# Editing a minibinder against methylenetetrahydrofolate reductase

The target is methylenetetrahydrofolate reductase (NAD(P)H), an enzyme of folate metabolism, from an unclassified member of the Elusimicrobiota. The sequence used may be just one domain of it.

Target sequence: MTVMEGQTLCPGVTEVRRITPTLFGVRVTHLLASKLKKLSELHRVNAKSDLFCFEVNPPDKSTEGALKRFKEIVVKAGLGPYFGIGTFPEF

The starting design is a helical minibinder of 88 residues: MSKKEFKRLWREFLRNLERRMEELIREFGIESEEDKREVKRIARNLAYFAVMKRLGRPGIYRMSEREMRRFLRNLLEEVVKEMKELLQ

Predicted structure:
Amino acid sequence: MTVMEGQTLCPGVTEVRRITPTLFGVRVTHLLASKLKKLSELHRVNAKSDLFCFEVNPPDKSTEGALKRFKEIVVKAGLGPYFGIGTFPEF
Amino acid sequence: MSKKEFKRLWREFLRNLERRMEELIREFGIESEEDKREVKRIARNLAYFAVMKRLGRPGIYRMSEREMRRFLRNLLEEVVKEMKELLQ
Repeated sequence: MTVMEGQTLCPGVTEVRRITPTLFGVRVTHLLASKLKKLSELHRVNAKSDLFCFEVNPPDKSTEGALKRFKEIVVKAGLGPYFGIGTFPEF
Repeated sequence: MSKKEFKRLWREFLRNLERRMEELIREFGIESEEDKREVKRIARNLAYFAVMKRLGRPGIYRMSEREMRRFLRNLLEEVVKEMKELLQ
């Protein structure tokens, strides 16, 4: 069993795509795009784009690896809660 | 307080949070049903993370109902403020 569709994407992420062998893009909901604009690891194609591009290096050059890298960037920036990323045990 | 008591307060908090998010949705003229759901999802996540990070289960069990109601009241206003900033 490979990654289920729900495990491939996280809340707030609508698309993950490869642009070049090492460059990937993650599309987010427009409400969350403003939270990402100051992160130096992520590059928008233009100021209004919801697609954020970044380099992914071996061995992670896949859409799954790109999503993992995106999640790391987001968590490091303290934005995990906005995307539902983090440890959230039930009460 | 007990887990049962907390879950009751948490359900009440979530109802209040949803009401406040519906007010923000109207205030900012959000019409898309997808966007409305996203506003509510983000708000719930922010609140949930705040409770777990600041208190965790030990913190919840340590608090009285009165203390928890005060905490949740303050948290509600914090989340509303953060969501307003997000929507601007």

The site on the target includes helical residues, among them Leu31, Leu32, Lys35, Pro81 and Tyr82, and loop residues, among them Pro11, Thr29 and the stretch from Phe88 to Phe91. All structures and binding outcomes here are computed, not measured. Each mutant is made by editing the running best, initially the starting design, and is compared with it.

## 1. M52K

Q: After M52K, is binding to the target predicted to go down?

A: Yes, it goes down. Met52, in the binder's second helix, rests against the target's Pro89 and Phe91, and with lysine there is no reliable model of the complex. A charged tip probably suits these nonpolar rings less well than methionine does. The edit is dropped.

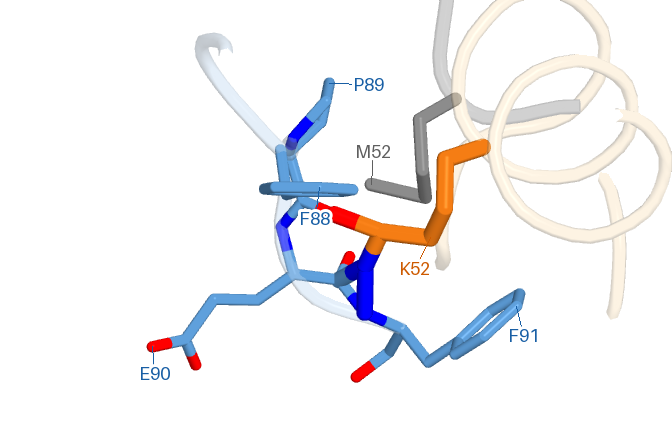
M52K beside the target's Phe88, Pro89, Glu90 and Phe91, with the old side chain gray, the new one orange and target residues blue. Only one of the repeated predictions is pictured each time, with dashes for its possible hydrogen bonds; some don't hold up in repeat predictions, and the text doesn't count them.

## 2. N45W and Y48F

Q: Is predicted binding weaker or stronger with N45W and Y48F?

A: Much weaker, and neither edit is kept. In the second helix, Asn45 only grazes the target's Pro81 and Gly84, while Tyr48 lies against its Phe88 and Phe91 and hydrogen-bonds to the backbone of Phe88 and Pro89. The mutant's placement is uncertain. Tryptophan may crowd the site, and phenylalanine lacks tyrosine's hydroxyl, but the two effects cannot be separated.

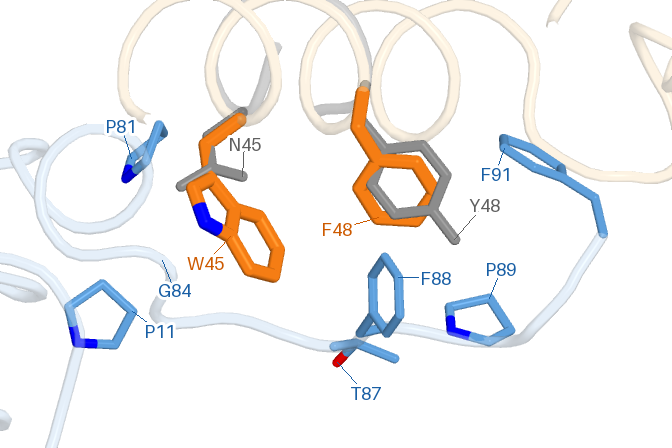
N45W and Y48F near the target's Pro81, Gly84, Phe88, Pro89 and Phe91.

## 3. K3A and F49W

Q: Is modelled binding lost with K3A and F49W?

A: Yes, it declines, so both are discarded. Lys3, in the first helix, brushes the target's Phe91, and Phe49, in the second, sits against its Pro81 and Phe88. No dependable bound arrangement emerges. The larger indole ring may fit poorly, though the loss of lysine could also contribute.

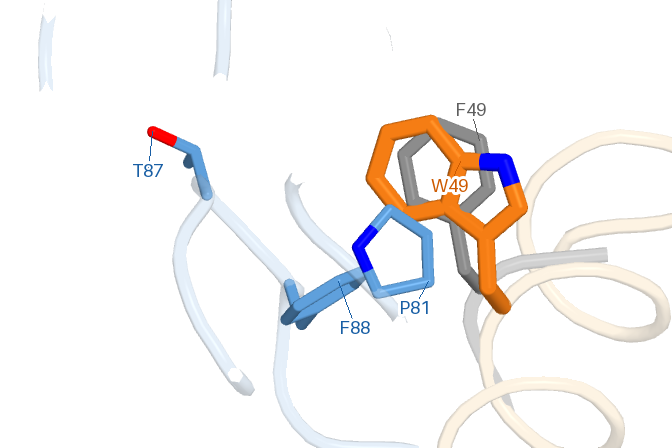
F49W beside the target's Pro81, Thr87 and Phe88.

## 4. L87Y

Q: Can you tell me whether L87Y is expected to improve or worsen binding?

A: It worsens it greatly and is dropped. Leu87, near the end of the fourth helix, hardly reaches the target's Leu31, and the mutant cannot be docked with confidence. So small a contact does not explain so large a loss, although a bulky tyrosine might disturb the binder's own packing.

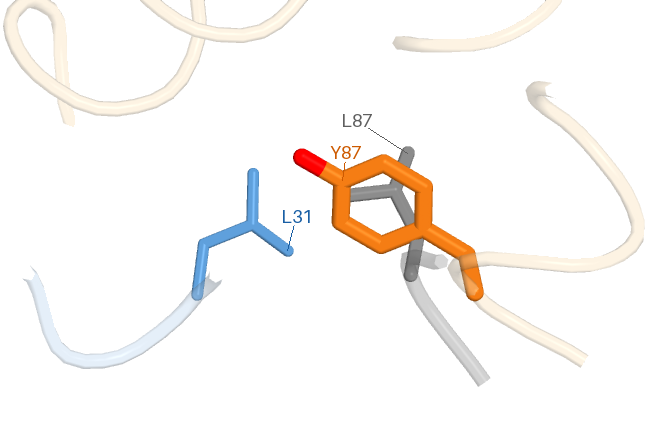
L87Y next to the target's Leu31.

## 5. R41K and M52I

Q: Do R41K and M52I do anything to predicted binding?

A: Yes, they weaken it, and the running best stands. Arg41, in the second helix, leans on the target's Pro11 and hydrogen-bonds to its Tyr82 backbone, while Met52 covers its Pro89 and Phe91. The new complex is poorly defined. Lysine and isoleucine each have less reach than the residue they replace, and either could be responsible.

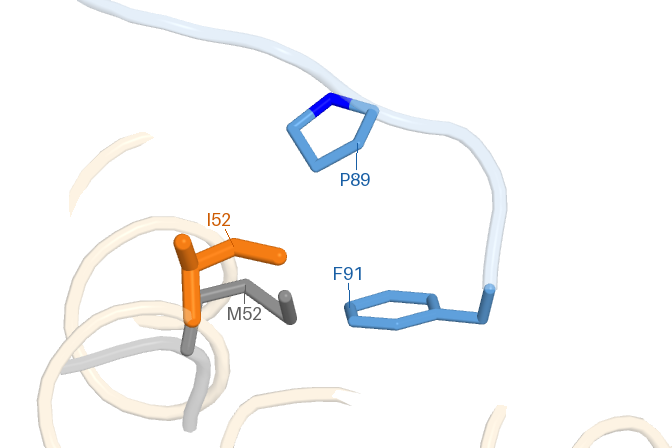
M52I beside the target's Pro89 and Phe91.

## 6. M52R and I60D

Q: After M52R and I60D, does computed binding go down?

A: Yes, it does, and neither is retained. Arg52 lies against the target's Phe88 and Phe91, where methionine met Pro89 and Phe91. In the third helix, Asp60 gives up isoleucine's contact with Phe91, and the binder's Arg57 loses its hydrogen bond to the target's Glu90 backbone. Together, the new charges probably make a poorer setting for the Phe91 ring.

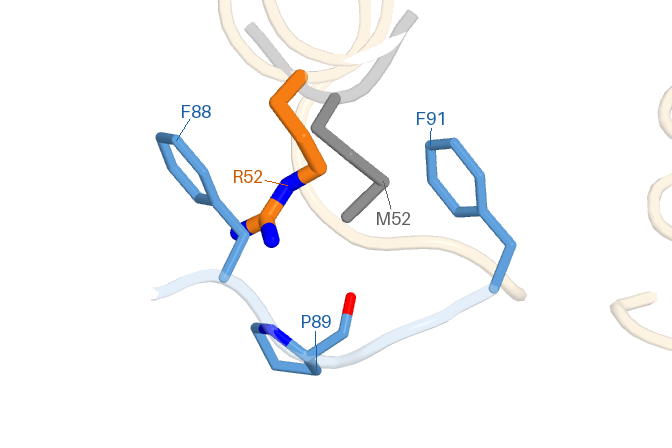
M52R beside the target's Phe88, Pro89 and Phe91.

## 7. I42P

Q: Weaker or stronger in the prediction: the binder with I42P?

A: Far weaker, so the edit is dropped. Ile42 presses against the target's Leu32 and Tyr82, and the proline mutant finds no convincing position on the target. Proline cannot donate a backbone hydrogen bond, so it may distort the second helix as well as remove a close nonpolar fit.

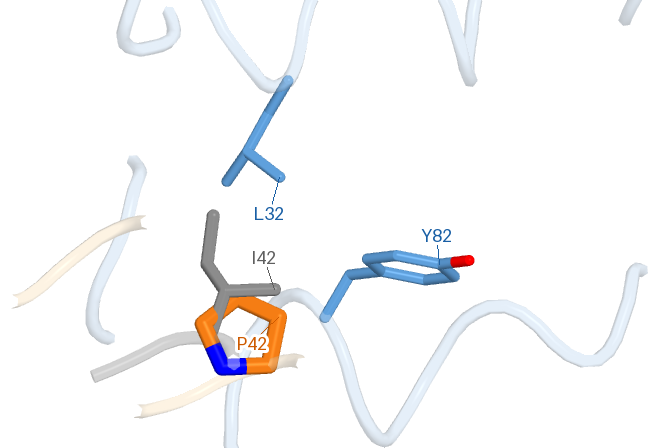
I42P facing the target's Leu32 and Tyr82.

## 8. W10F

Q: Is predicted binding lost with W10F?

A: Yes, it declines, and tryptophan stays. Both rings reach the target's Phe91 from the first helix. In the mutant, the binder's Lys3 also settles against Phe91 and its Glu82 hydrogen-bonds to the target's Tyr82, while its Tyr48 loses the bond to the Phe88 backbone. These mixed changes give no clear cause, but the smaller ring may cover Phe91 less fully.

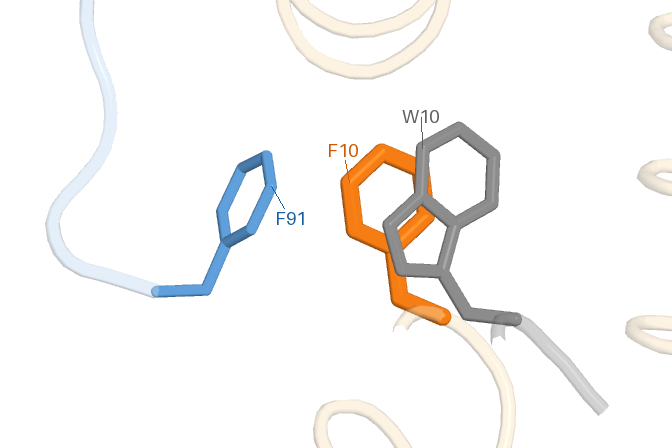
W10F against the target's Phe91.

## 9. E38M and L46F

Q: Do E38M and L46F improve or worsen modelled binding?

A: They worsen it sharply and are discarded. In the second helix, Glu38 hydrogen-bonds to the target's Thr29 and touches Thr29 and Leu31, while Leu46 nestles against its Pro81 and Tyr82. No trustworthy complex results. Methionine lacks the carboxylate for that bond, and phenylalanine may be too bulky; either or both could matter.

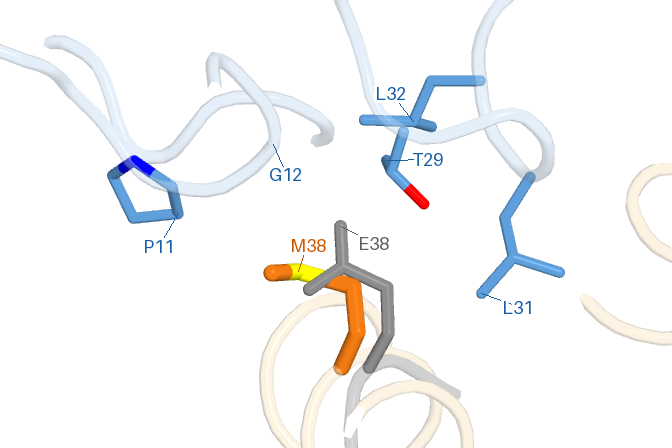
E38M near the target's Pro11, Thr29, Leu31 and Leu32.

## 10. I42L

Q: Does I42L do anything to computed binding at all?

A: Yes, it weakens it greatly, so isoleucine stays. Ile42 meets the target's Leu32 and Tyr82, but with leucine the binding geometry is unresolved. Leucine is equally large, is also nonpolar and is comfortable in helices, differing only in where it branches. Taken with I42P, this suggests that the position needs isoleucine's particular shape.

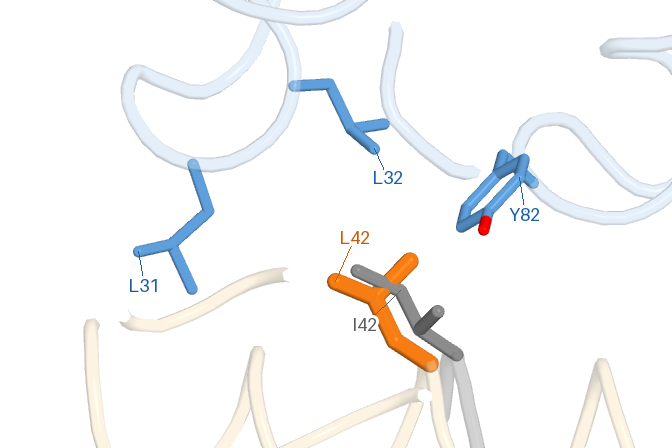
I42L beside the target's Leu31, Leu32 and Tyr82.

## 11. E38R and F49W

Q: After E38R and F49W, is binding expected to go down?

A: Yes, a long way, and both are dropped. Arginine reverses the charge of Glu38, the partner of the target's Thr29, while tryptophan enlarges the ring facing its Pro81 and Phe88. The mutant has no reliable placement. It fares worse than the pairing of F49W with K3A, which hints at a cost from E38R without isolating it.

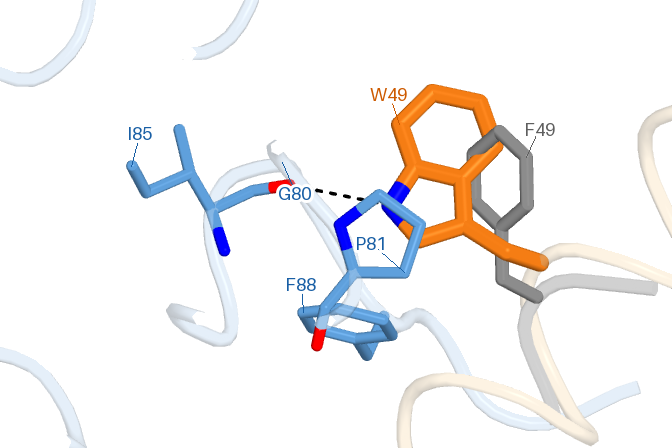
F49W near the target's Gly80, Pro81, Ile85 and Phe88.

## 12. L86R

Q: Is the binder with L86R predicted to be weaker or stronger?

A: Much weaker, and leucine is retained. Leu86, in the fourth helix, lies along the target's Lys35, and with arginine the model gives no firm binding position. Placing a positive charge beside that lysine probably causes repulsion and sacrifices a nonpolar contact.

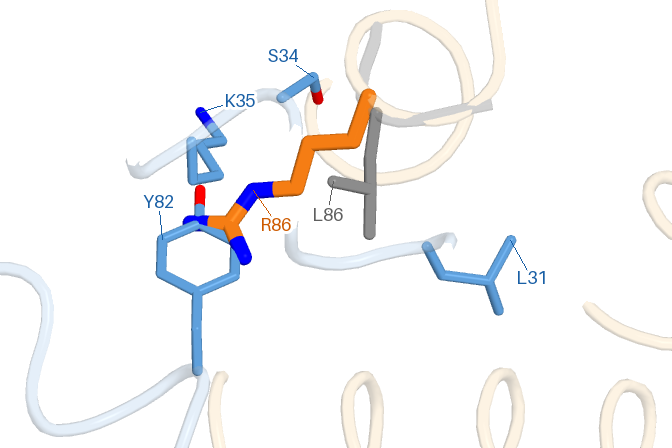
L86R, with the mutant laid onto the earlier design's pose, near the target's Leu31, Ser34, Lys35 and Tyr82.

## 13. F49E

Q: Is computed binding lost with F49E?

A: No, it is gained, and this mutant becomes the running best. Glutamate keeps phenylalanine's contact with the target's Pro81 but not with Phe88. The binder's Asn45 now rests on Pro81 and hydrogen-bonds to its backbone, and Tyr48 gains contact with the target's Pro89.

In exchange, the binder loses hydrogen bonds from Asp35 to the target's His30 and from Tyr48 to the Phe88 backbone, along with Met52's contact with Pro89. A slimmer side chain may let the helix settle closer to Pro81, which would also fit the losses in both mutants containing F49W.

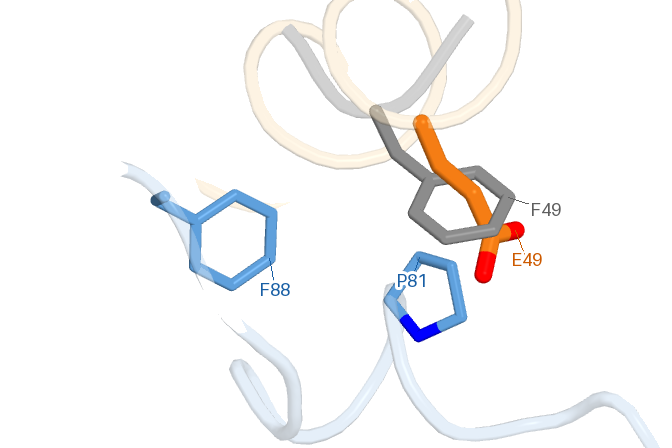
F49E beside the target's Pro81 and Phe88.

## 14. E38P and L86F

Q: Can you tell me whether E38P and L86F improve or worsen predicted binding?

A: They worsen it, so only F49E carries on. Pro38 loses glutamate's hold on the target's Thr29 and just skims Leu31. Phe86 keeps leucine's current contacts with the target's Leu31, Lys35 and Tyr82 and adds Leu32. However, the binder's Arg41 loses its bond to the Tyr82 backbone, and its Arg57 no longer touches Phe91. The lost hydrogen bonds may outweigh the added packing, but neither edit is tested alone.

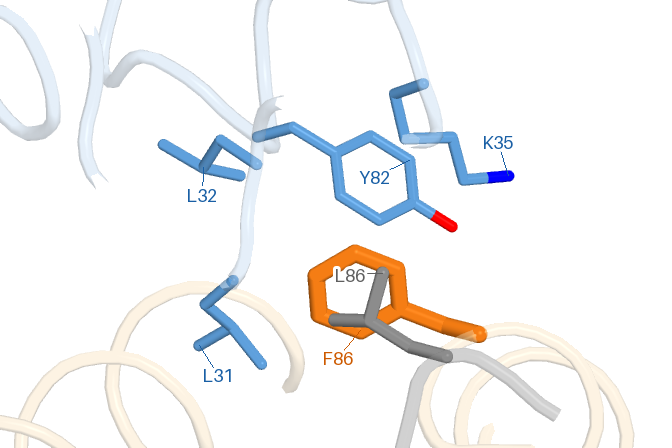
L86F among the target's Leu31, Leu32, Lys35 and Tyr82.

## 15. Y48A

Q: Does Y48A do anything to modelled binding?

A: Yes, it strengthens it, and Y48A joins F49E in the running best. Tyrosine spans the target's Phe88, Pro89 and Phe91 and hydrogen-bonds to the Pro89 backbone, whereas alanine touches only Phe88. The binder's Met52 regains Pro89, while its Arg57 leaves Phe91. The contacts do not readily explain the gain, but a small, helix-favoring residue may give the target's loop room to settle.

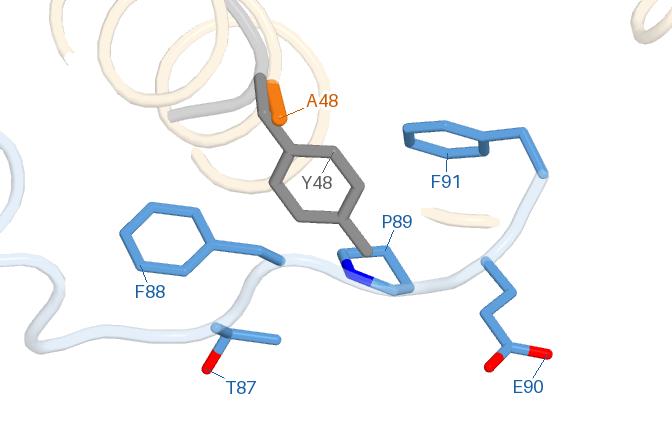
Y48A beside the target's loop from Thr87 to Phe91.

## 16. N45S and E82F

Q: After N45S and E82F, does predicted binding go down?

A: Yes, steeply, and neither is kept. Asn45 now hydrogen-bonds to the target's Pro81 backbone and touches Pro81 and Phe88, while the binder's Glu82, in the fourth helix, only brushes the target's Tyr82. The mutant cannot be positioned with any certainty. Serine may be too short to make asparagine's bond, although the new phenylalanine could also interfere.

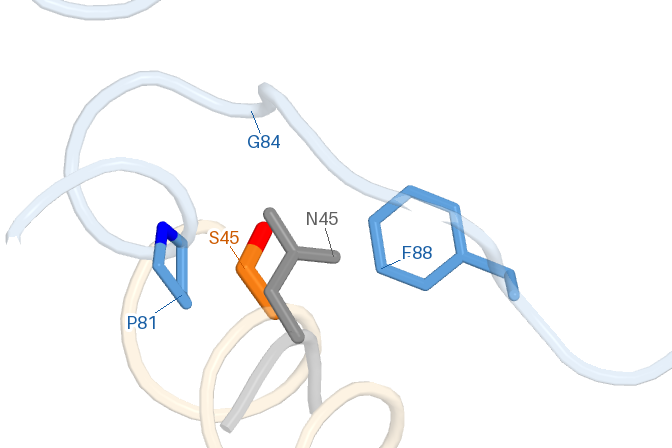
N45S near the target's Pro81, Gly84 and Phe88.

## 17. E5V and D35S

Q: Weaker or stronger, as computed: the binder with E5V and D35S?

A: Stronger, and both edits enter the running best. Position 5, in the first helix, has no lasting contact with the target before or after. In the second helix, Asp35 only grazes the target's His30, and serine makes no consistent contact. The pair removes some negative charge, but the contacts do not explain the gain, and neither edit can be credited alone.

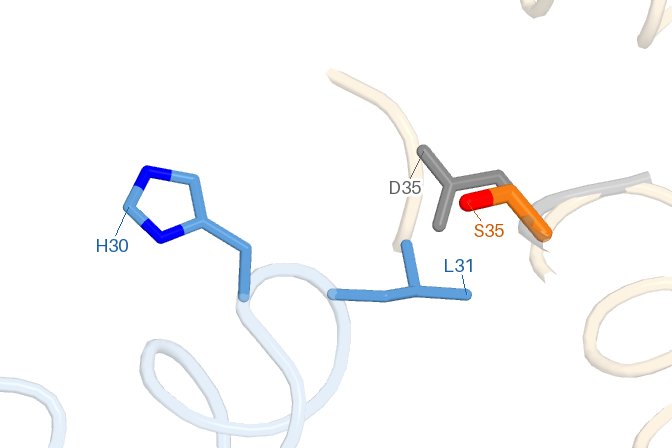
D35S near the target's His30 and Leu31.

## The overall best design

The overall best carries E5V, D35S, Y48A and F49E. It is predicted to bind far better than the starting design, and its interface is modelled with confidence.

Final sequence: MSKKVFKRLWREFLRNLERRMEELIREFGIESEESKREVKRIARNLAAEAVMKRLGRPGIYRMSEREMRRFLRNLLEEVVKEMKELLQ

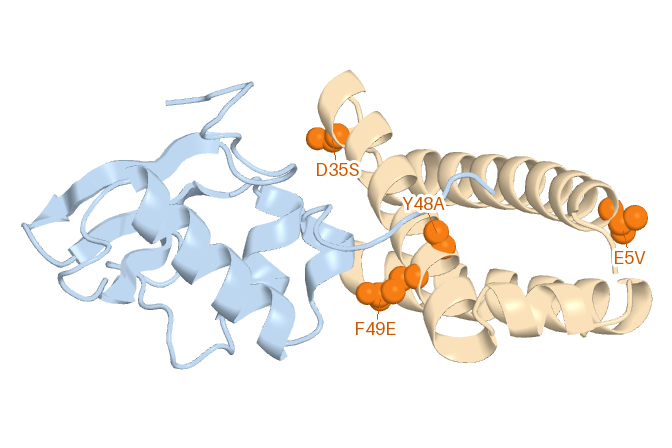
The whole final complex, with the target pale blue, the binder pale orange and the side chains that differ from the start as orange spheres.

## What this target wants from a binder

The predictions favor a largely nonpolar cradle for the target's Phe91, formed by the binder's Phe6, Trp10, Val51, Met52 and Ile60, with Lys7 alongside. Tryptophan is preferred to phenylalanine at position 10, and methionine to lysine at 52.

Around the target's Tyr82, they favor closely fitting aliphatic side chains: Ile42, Leu46 and Leu86, the last also reaching the target's Leu31 and Lys35. The binder's Glu38, Arg41 and Asn45 supply hydrogen bonds to the target's Thr29, Tyr82 backbone and Pro81 backbone, respectively. Every mutant that replaces one of these polar residues does worse, though always with a second edit present.

Facing the target's Pro81 and Phe88, the predictions favor less bulk. In the final model, the binder's Ala48 touches Phe88 and its Glu49 touches both, and each does better than the aromatic residue it replaces. The clearest things to avoid, by these predictions, are proline or even leucine at binder position 42, arginine at 86 and tyrosine at 87.